Client: The target is a DUF3052 domain-containing protein from Eubacteriales: MELLRKLNVKDQKAVLVINPPEEFKHVLALWKDVLSVHENSPIEPHQFVLIFAKDKAQLEQIKPTLKTSMDPGGLIWVSYPKKSSKLYTSDLSRDDFWDAFKELGLEPVRQVALDEDWSALRFKPSNAIKRK

The starting minibinder is: SLDEELDEMLEMFDAGVSRDELRRFMRGLKGLPETEARLAASLFLSIAADTGPEIVAAMSAEEQAAFFHKKFHQHGVDISEEVLLSGFRAMKAQ

A model of the two together, with the target as the first chain:
């Protein structure tokens, strides 16, 4: 519950989770008590999307899905391993995320820690930041 | 609006910082685009809430700049200690 609040969840009824790490699956089990949880295979846009990318290969795989999976004004979070993580070594950098999503018209607007190993960035469409 | 976004950030993180203080911090980050300043603001609040707002408040601006420079780097955010110092000094000013 605290993590959902940290991710700005208010009234969203479902989440699309892409590439969740094994250690995160206990969190998803808890979320199923309060949300519909859909994993890895989006058929329709979602108002709450959480994507894990542990390396550049995963980041490239999710780009096409990202263009079709987000409702306008929805919550989109992309998580990546922290540099301090003892479980993961990643070739991703902050610039890689900004470059990857800038071409999609997305800007990072918030960063939080999910746990000791994972950081997450929230993205919004550039025009949605200023639209009402 | 920016104010609504700052209020949302402050609601999510108990960092002991007012909206005006957070706005001054962002504006004091000399040379940063607004997008990067917003990112820095949210990361500052997250780390401050995690560390303890009273602990962070007891730091000088110089101590805050050094502490947050290290923490930001651990999260893959590369903002110089000098720029952070400018932000923390602005936050502490009236």
């Amino acid at each position: 519950m605290e993590l959902l609040r940290k991710l700005n969840v208010k009234d969203q009824k479902a989440v699309l989770v892409i590439n969740p790490p094994e250690e995160f699956k206990h969190v998803l089990a808890l979320w199923k008590d309060v949300l519909s949880v859909h994993e890895n295979s989006p058929i329709e846009p979602h108002q709450f999307v959480l994507i894990f990318a542990k390396d550049k290969a995963q980041l490239e795989q999710i780009k096409p899905t990202l263009k079709t999976s987000m409702d306008p004004g929805g919550l989109i979070w992309v998580s990546y391993p922290k540099k301090s993580s003892k479980l993961y070594t990643s070739d991703l950098s902050r610039d890689d995320f900004w470059d990857a999503f800038k071409e999609l018209g997305l800007e990072p607007v918030r960063q939080v820690a999910l746990d000791e190993d994972w950081s997450a960035l929230r993205f919004k469409p550039s025009n949605a930041i200023k639209r009402k | 609006s920016l104010d609504e976004e700052l209020d949302e950030m402050l609601e999510m993180f108990d960092a002991g910082v007012s909206r005006d203080e957070l706005r001054r911090f962002m504006r004091g980050l000399k040379g940063l685009p607004e997008t990067e300043a917003r990112l820095a603001a949210s990361l500052f609040l997250s780390i401050a809430a995690d560390t303890g707002p009273e602990i962070v408040a007891a730091m000088s601006a110089e101590e805050q700049a050094a502490f947050f420079h290290k923490k930001f780097h651990q999260h893959g955010v590369d903002i110089s200690e000098e720029v952070l110092l400018s932000g923390f000094r602005a936050m502490k000013a009236q």

Consultant: All structures and binding effects discussed here are inferred by computation, not observed.

Client: For the first step, is binding better after E8R/R38K, or not?

Consultant: Not. It's predicted to be worse, so the starting design remains the template, our best so far. In helix 1, binder Glu8 forms a salt bridge with target Arg110, while Arg38 in helix 3 only grazes the target. The variant has no reliable placement. Arginine facing arginine could repel, though neither substitution is tested alone.

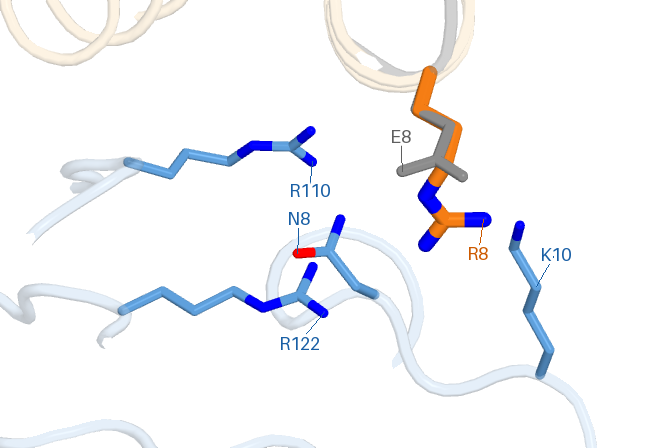
E8R near target Asn8, Lys10, Arg110 and Arg122, with the old side chain gray, the new one orange and target residues blue. Here and below, any dashes link polar atoms that lie close in one sampled model; the text goes by what most predictions agree on, which may be fewer bonds.

Client: How would you characterise the impact of E5Y/D20E on the bound state?

Consultant: It's greatly stabilised in the prediction, and this becomes the template. Binder Glu5 in helix 1 only brushes the target, whereas Tyr5 hydrogen-bonds to the backbone of target Val109. Position 20 in helix 2 makes no lasting contact either way. Binder Asp14 also gains a salt bridge to target Arg5, and Leu43 a backbone hydrogen bond to target Gln111, though Leu39 and His75 lose some contact. Tyrosine's reach may help, but the credit belongs to the pair.

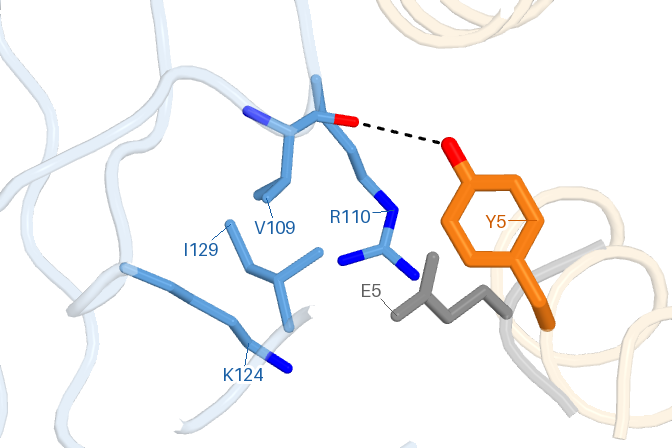
E5Y with target Val109, Arg110, Lys124 and Ile129.

Client: Tell me whether L39T affects how the binder binds the target.

Consultant: It seems to: predicted binding weakens sharply. Binder Leu39 in helix 3 nestles against target Trp98, Pro108, Val109 and Arg110. With threonine, no dependable complex emerges, perhaps because a short, polar side chain cannot fill that largely hydrophobic patch.

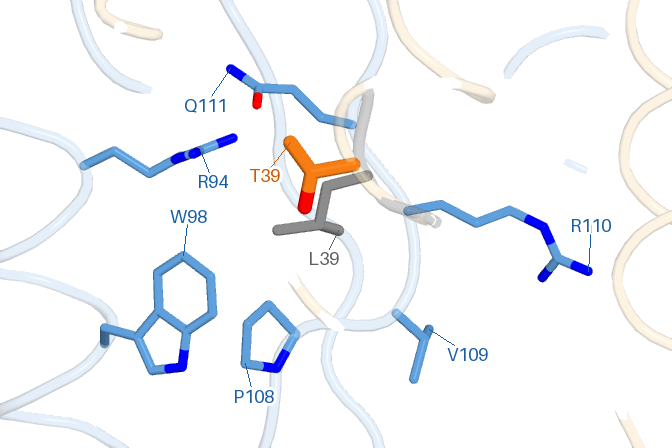
L39T with target Trp98, Pro108, Val109 and Arg110.

Client: Is binding better after E36P/G76K?

Consultant: No, it's predicted to be far worse. Binder Glu36 in helix 3 rests on target Trp98, and loop residue Gly76 skims target Lys83. The variant's placement is uncertain. Proline might distort the helix, or lysine might be repelled by the target's lysines.

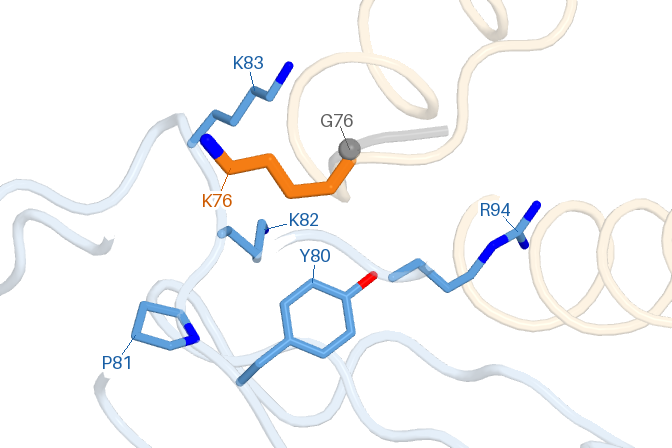
G76K with target Tyr80, Lys82, Lys83 and Arg94.

Client: What is the impact of Q74F on the bound state?

Consultant: It's strongly destabilised in the model. Binder Gln74 in helix 5 makes a backbone-to-backbone hydrogen bond with target Lys83 and leans on Ser84. Phe74 loses that bond and only grazes target Lys82 and Ser84, and the binder's Asp14 salt bridge goes too. The ring may be too bulky for this polar loop.

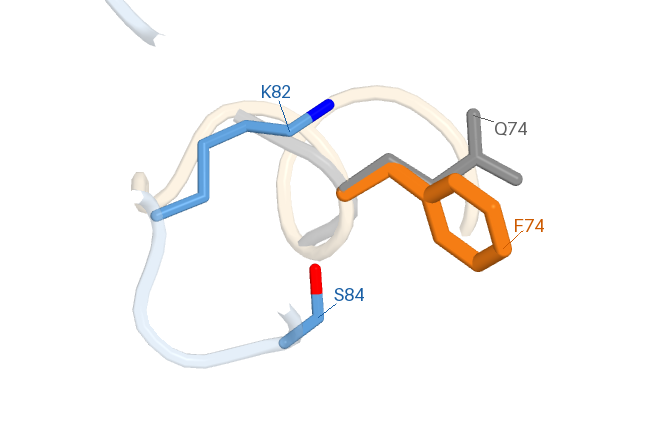
Q74F with target Lys82 and Ser84.

Client: Does M12R affect binding?

Consultant: It doesn't appear to in the prediction, so the template stays. Binder Met12 in helix 1 lies against target Asn8, Trp77 and Arg110. Arg12 instead touches target Arg5, Asn8 and Lys10 and hydrogen-bonds to the Val9 backbone. Repulsion from Lys10 may offset that bond.

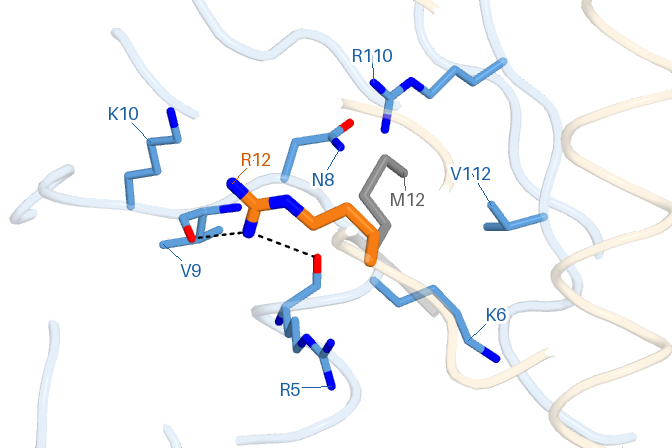
M12R with target Arg5, Asn8, Val9, Lys10 and Arg110.

Client: Is binding better after M9L, or not?

Consultant: Not. It's predicted to be worse. Leu9 in the binder's helix 1 sits against target Arg110, which Met9 only brushes, so the contacts don't explain the loss.

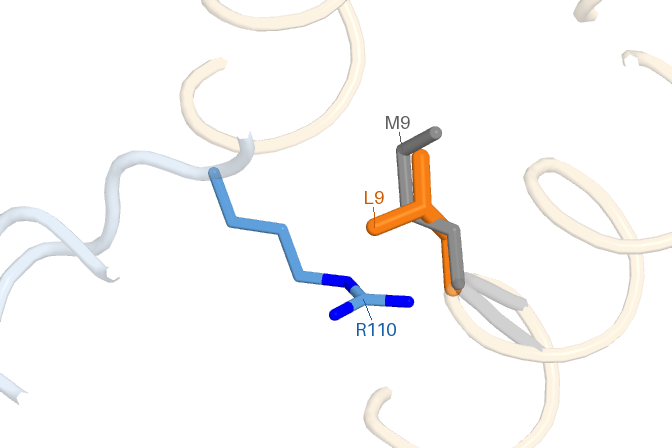
M9L with target Arg110.

Client: How would you characterise the impact of E11F/H75F?

Consultant: The modelled bound state is severely destabilised. Binder Glu11 in helix 1 forms a salt bridge with target Lys10. His75 in helix 5 hydrogen-bonds to target Ser119 and, through the backbone, Tyr80, while touching Lys82 and Ala113. The variant finds no convincing fit. Phenylalanine can make neither polar side-chain interaction, and either loss could matter.

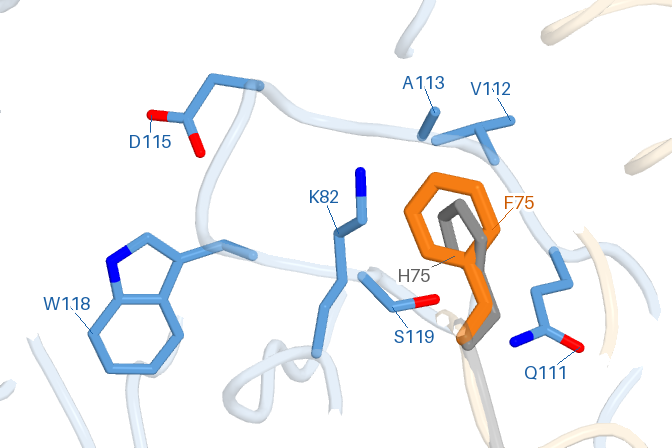
H75F with target Lys82, Ala113 and Ser119.

Client: Tell me whether M12Q affects binding.

Consultant: It seems to: predicted binding improves, and this becomes the template. Gln12 gives up methionine's contact with target Trp77, still touches Asn8, and hydrogen-bonds to Arg110 and the Lys6 backbone. Binder Tyr5 and Ser46 also gain hydrogen bonds to target Arg110 and Lys6, respectively. A neutral amide can donate and accept hydrogen bonds without adding positive charge, which probably suits this basic surface.

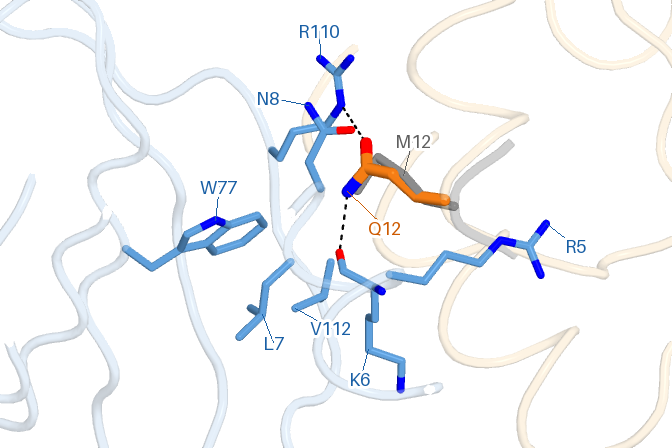
M12Q with target Lys6, Asn8, Trp77 and Arg110.

Client: Is binding better after Y5H/L43Y?

Consultant: No, it's expected to be much worse. Binder Tyr5 hydrogen-bonds to target Val109 and Arg110, while Leu43 in helix 3 fits against target Gln111 and Val112, with a backbone bond to the former. The variant cannot be placed reliably. Histidine may fall short, or the new tyrosine may crowd the target's strand.

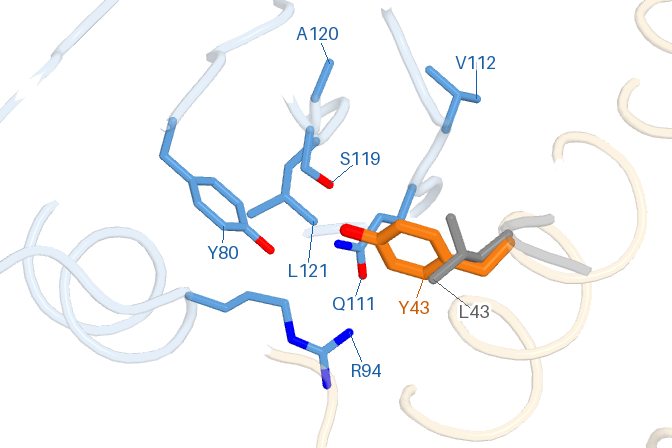
L43Y with target Tyr80, Arg94, Gln111 and Val112.

Client: What does V77S do to the bound state?

Consultant: It's essentially unaltered in the model, and the template stays. Binder Val77, in a loop, rests on target Arg94, which the smaller serine only skims. Binder His75 regains a backbone hydrogen bond to target Gln111, possibly compensating.

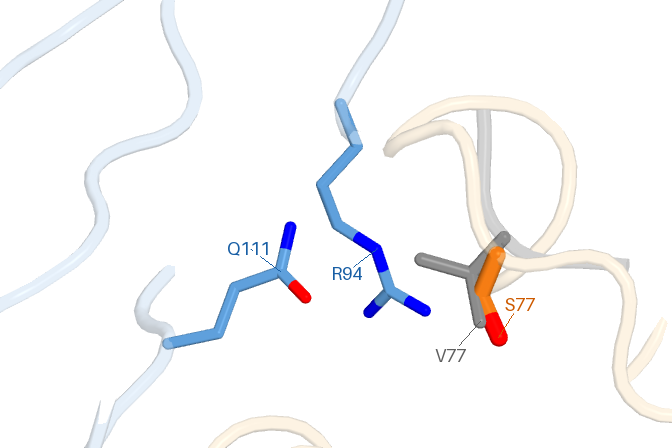
V77S with target Arg94 and Gln111.

Client: Does E11M affect binding?

Consultant: Not appreciably in the prediction, so it isn't kept. Binder Met11 retains the backbone hydrogen bond to target Arg5 but loses the salt bridge to Lys10. Binder Glu8 picks up that lysine, which may cover the loss, while Asp14 comes near the like-charged target Glu2.

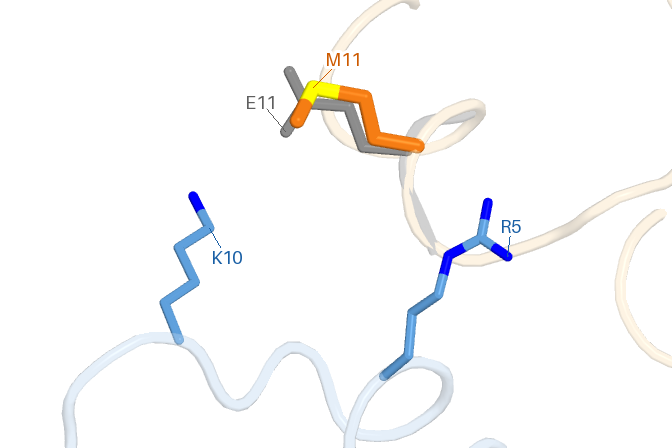
E11M with target Arg5 and Lys10.

Client: Is binding better after H75K, or not?

Consultant: Not. It's predicted to be far worse. With lysine, no trustworthy complex forms. Histidine's compact polar ring seems suited to touching target Ala113 while hydrogen-bonding to Ser119. Lysine lacks that shape and would put positive charge near target Lys82.

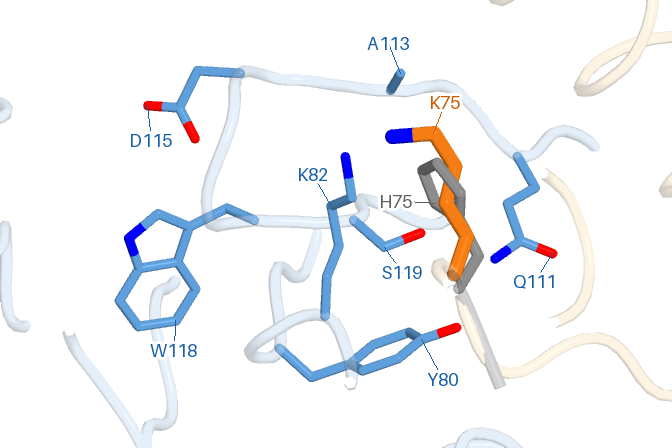
H75K with target Tyr80, Lys82, Ala113 and Ser119.

Client: How would you characterise the impact of L39H?

Consultant: The computed bound state is greatly destabilised. Binder Leu39 now touches target Trp98 and the stretch from Pro108 to Gln111, while the histidine variant has no credible placement. Like threonine, histidine may be too polar and the wrong shape for this patch.

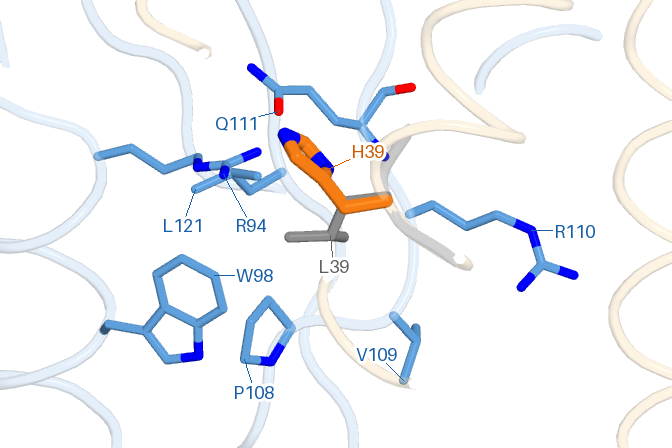
L39H with target Trp98, Pro108, Val109, Arg110 and Gln111.

Client: Tell me whether E34S affects binding.

Consultant: It doesn't appear to in the model, and the template stands. Binder Glu34 in helix 3 only grazes target Lys132, and serine makes no lasting contact, so there seems little to lose.

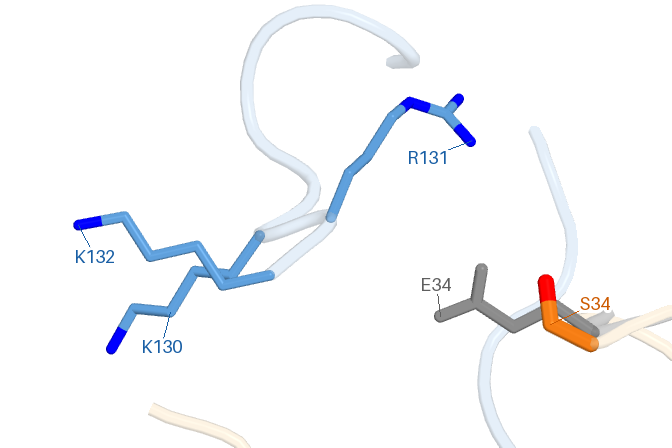
E34S with target Lys130, Arg131 and Lys132.

Client: Is binding better after D14T/L39I?

Consultant: No, it's predicted to be worse. In the binder's loop, Thr14 makes a hydrogen bond to target Arg5 in place of aspartate's salt bridge. Ile39 keeps leucine's contacts except target Trp98. Binder Tyr5 also loses target Arg110, and Ser46 its bond to target Lys6, although Gln12 settles against that arginine. Lost charge or altered branching could be responsible.

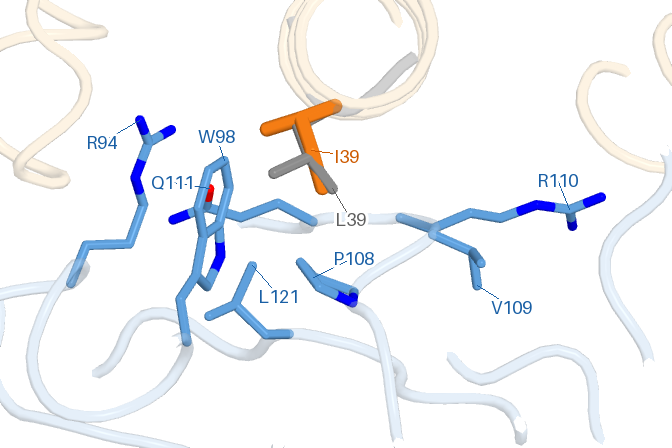
L39I with target Trp98, Pro108, Val109, Arg110 and Gln111.

Client: What is the impact of T35V/Q74E on the bound state?

Consultant: It's about the same in the prediction, so neither is kept. Binder Val35 in helix 3 rests on target Trp98 as threonine does, and Glu74 preserves glutamine's contacts with target Lys83 and Ser84. Both resemble their predecessors in shape, which may explain the tolerance.

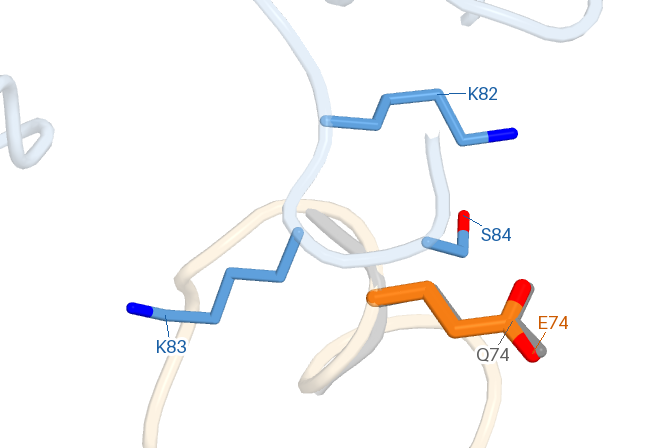
Q74E with target Lys82, Lys83 and Ser84.

Client: Which design comes out best overall?

Consultant: The one carrying E5Y/M12Q/D20E, with a confidently modelled interface and far better predicted binding than the start: SLDEYLDEMLEQFDAGVSREELRRFMRGLKGLPETEARLAASLFLSIAADTGPEIVAAMSAEEQAAFFHKKFHQHGVDISEEVLLSGFRAMKAQ

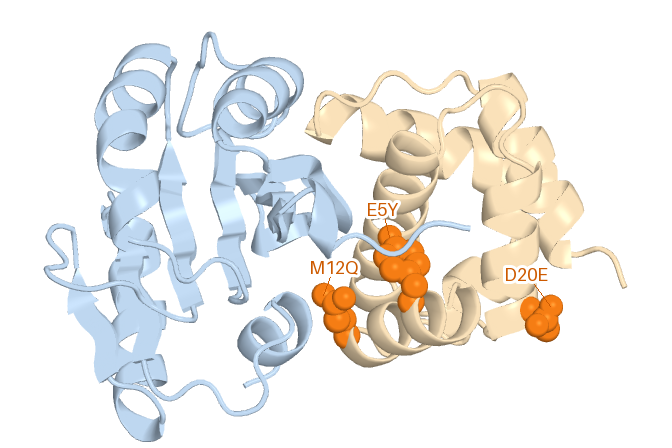
The final complex, with the target pale blue, the binder pale orange and side chains that differ from the start as orange spheres.

Client: What does this target want from a binder?

Consultant: In helix 3, the predictions favor Leu39 on the patch around target Trp98 and Pro108, with Ser42, Leu43 and Ser46 following the target's strand from Arg110 to Ala113. In helix 1, they favor Tyr5 and a neutral, polar Gln12, both hydrogen-bonding to target Arg110, and methionine over leucine at position 9. Binder Asp14 pairs with target Arg5, and Asp50 with target Lys6. In helix 5, they favor His75 beside target Ser119, and glutamine or possibly glutamate at position 74.

Binder positions 11, 34 and 77 look more forgiving. The predictions argue against polar residues at 39, phenylalanine at 74 and lysine at 75. More tentatively, they discourage proline at 36, extra bulk at 43 and added positive charge facing this lysine- and arginine-rich surface.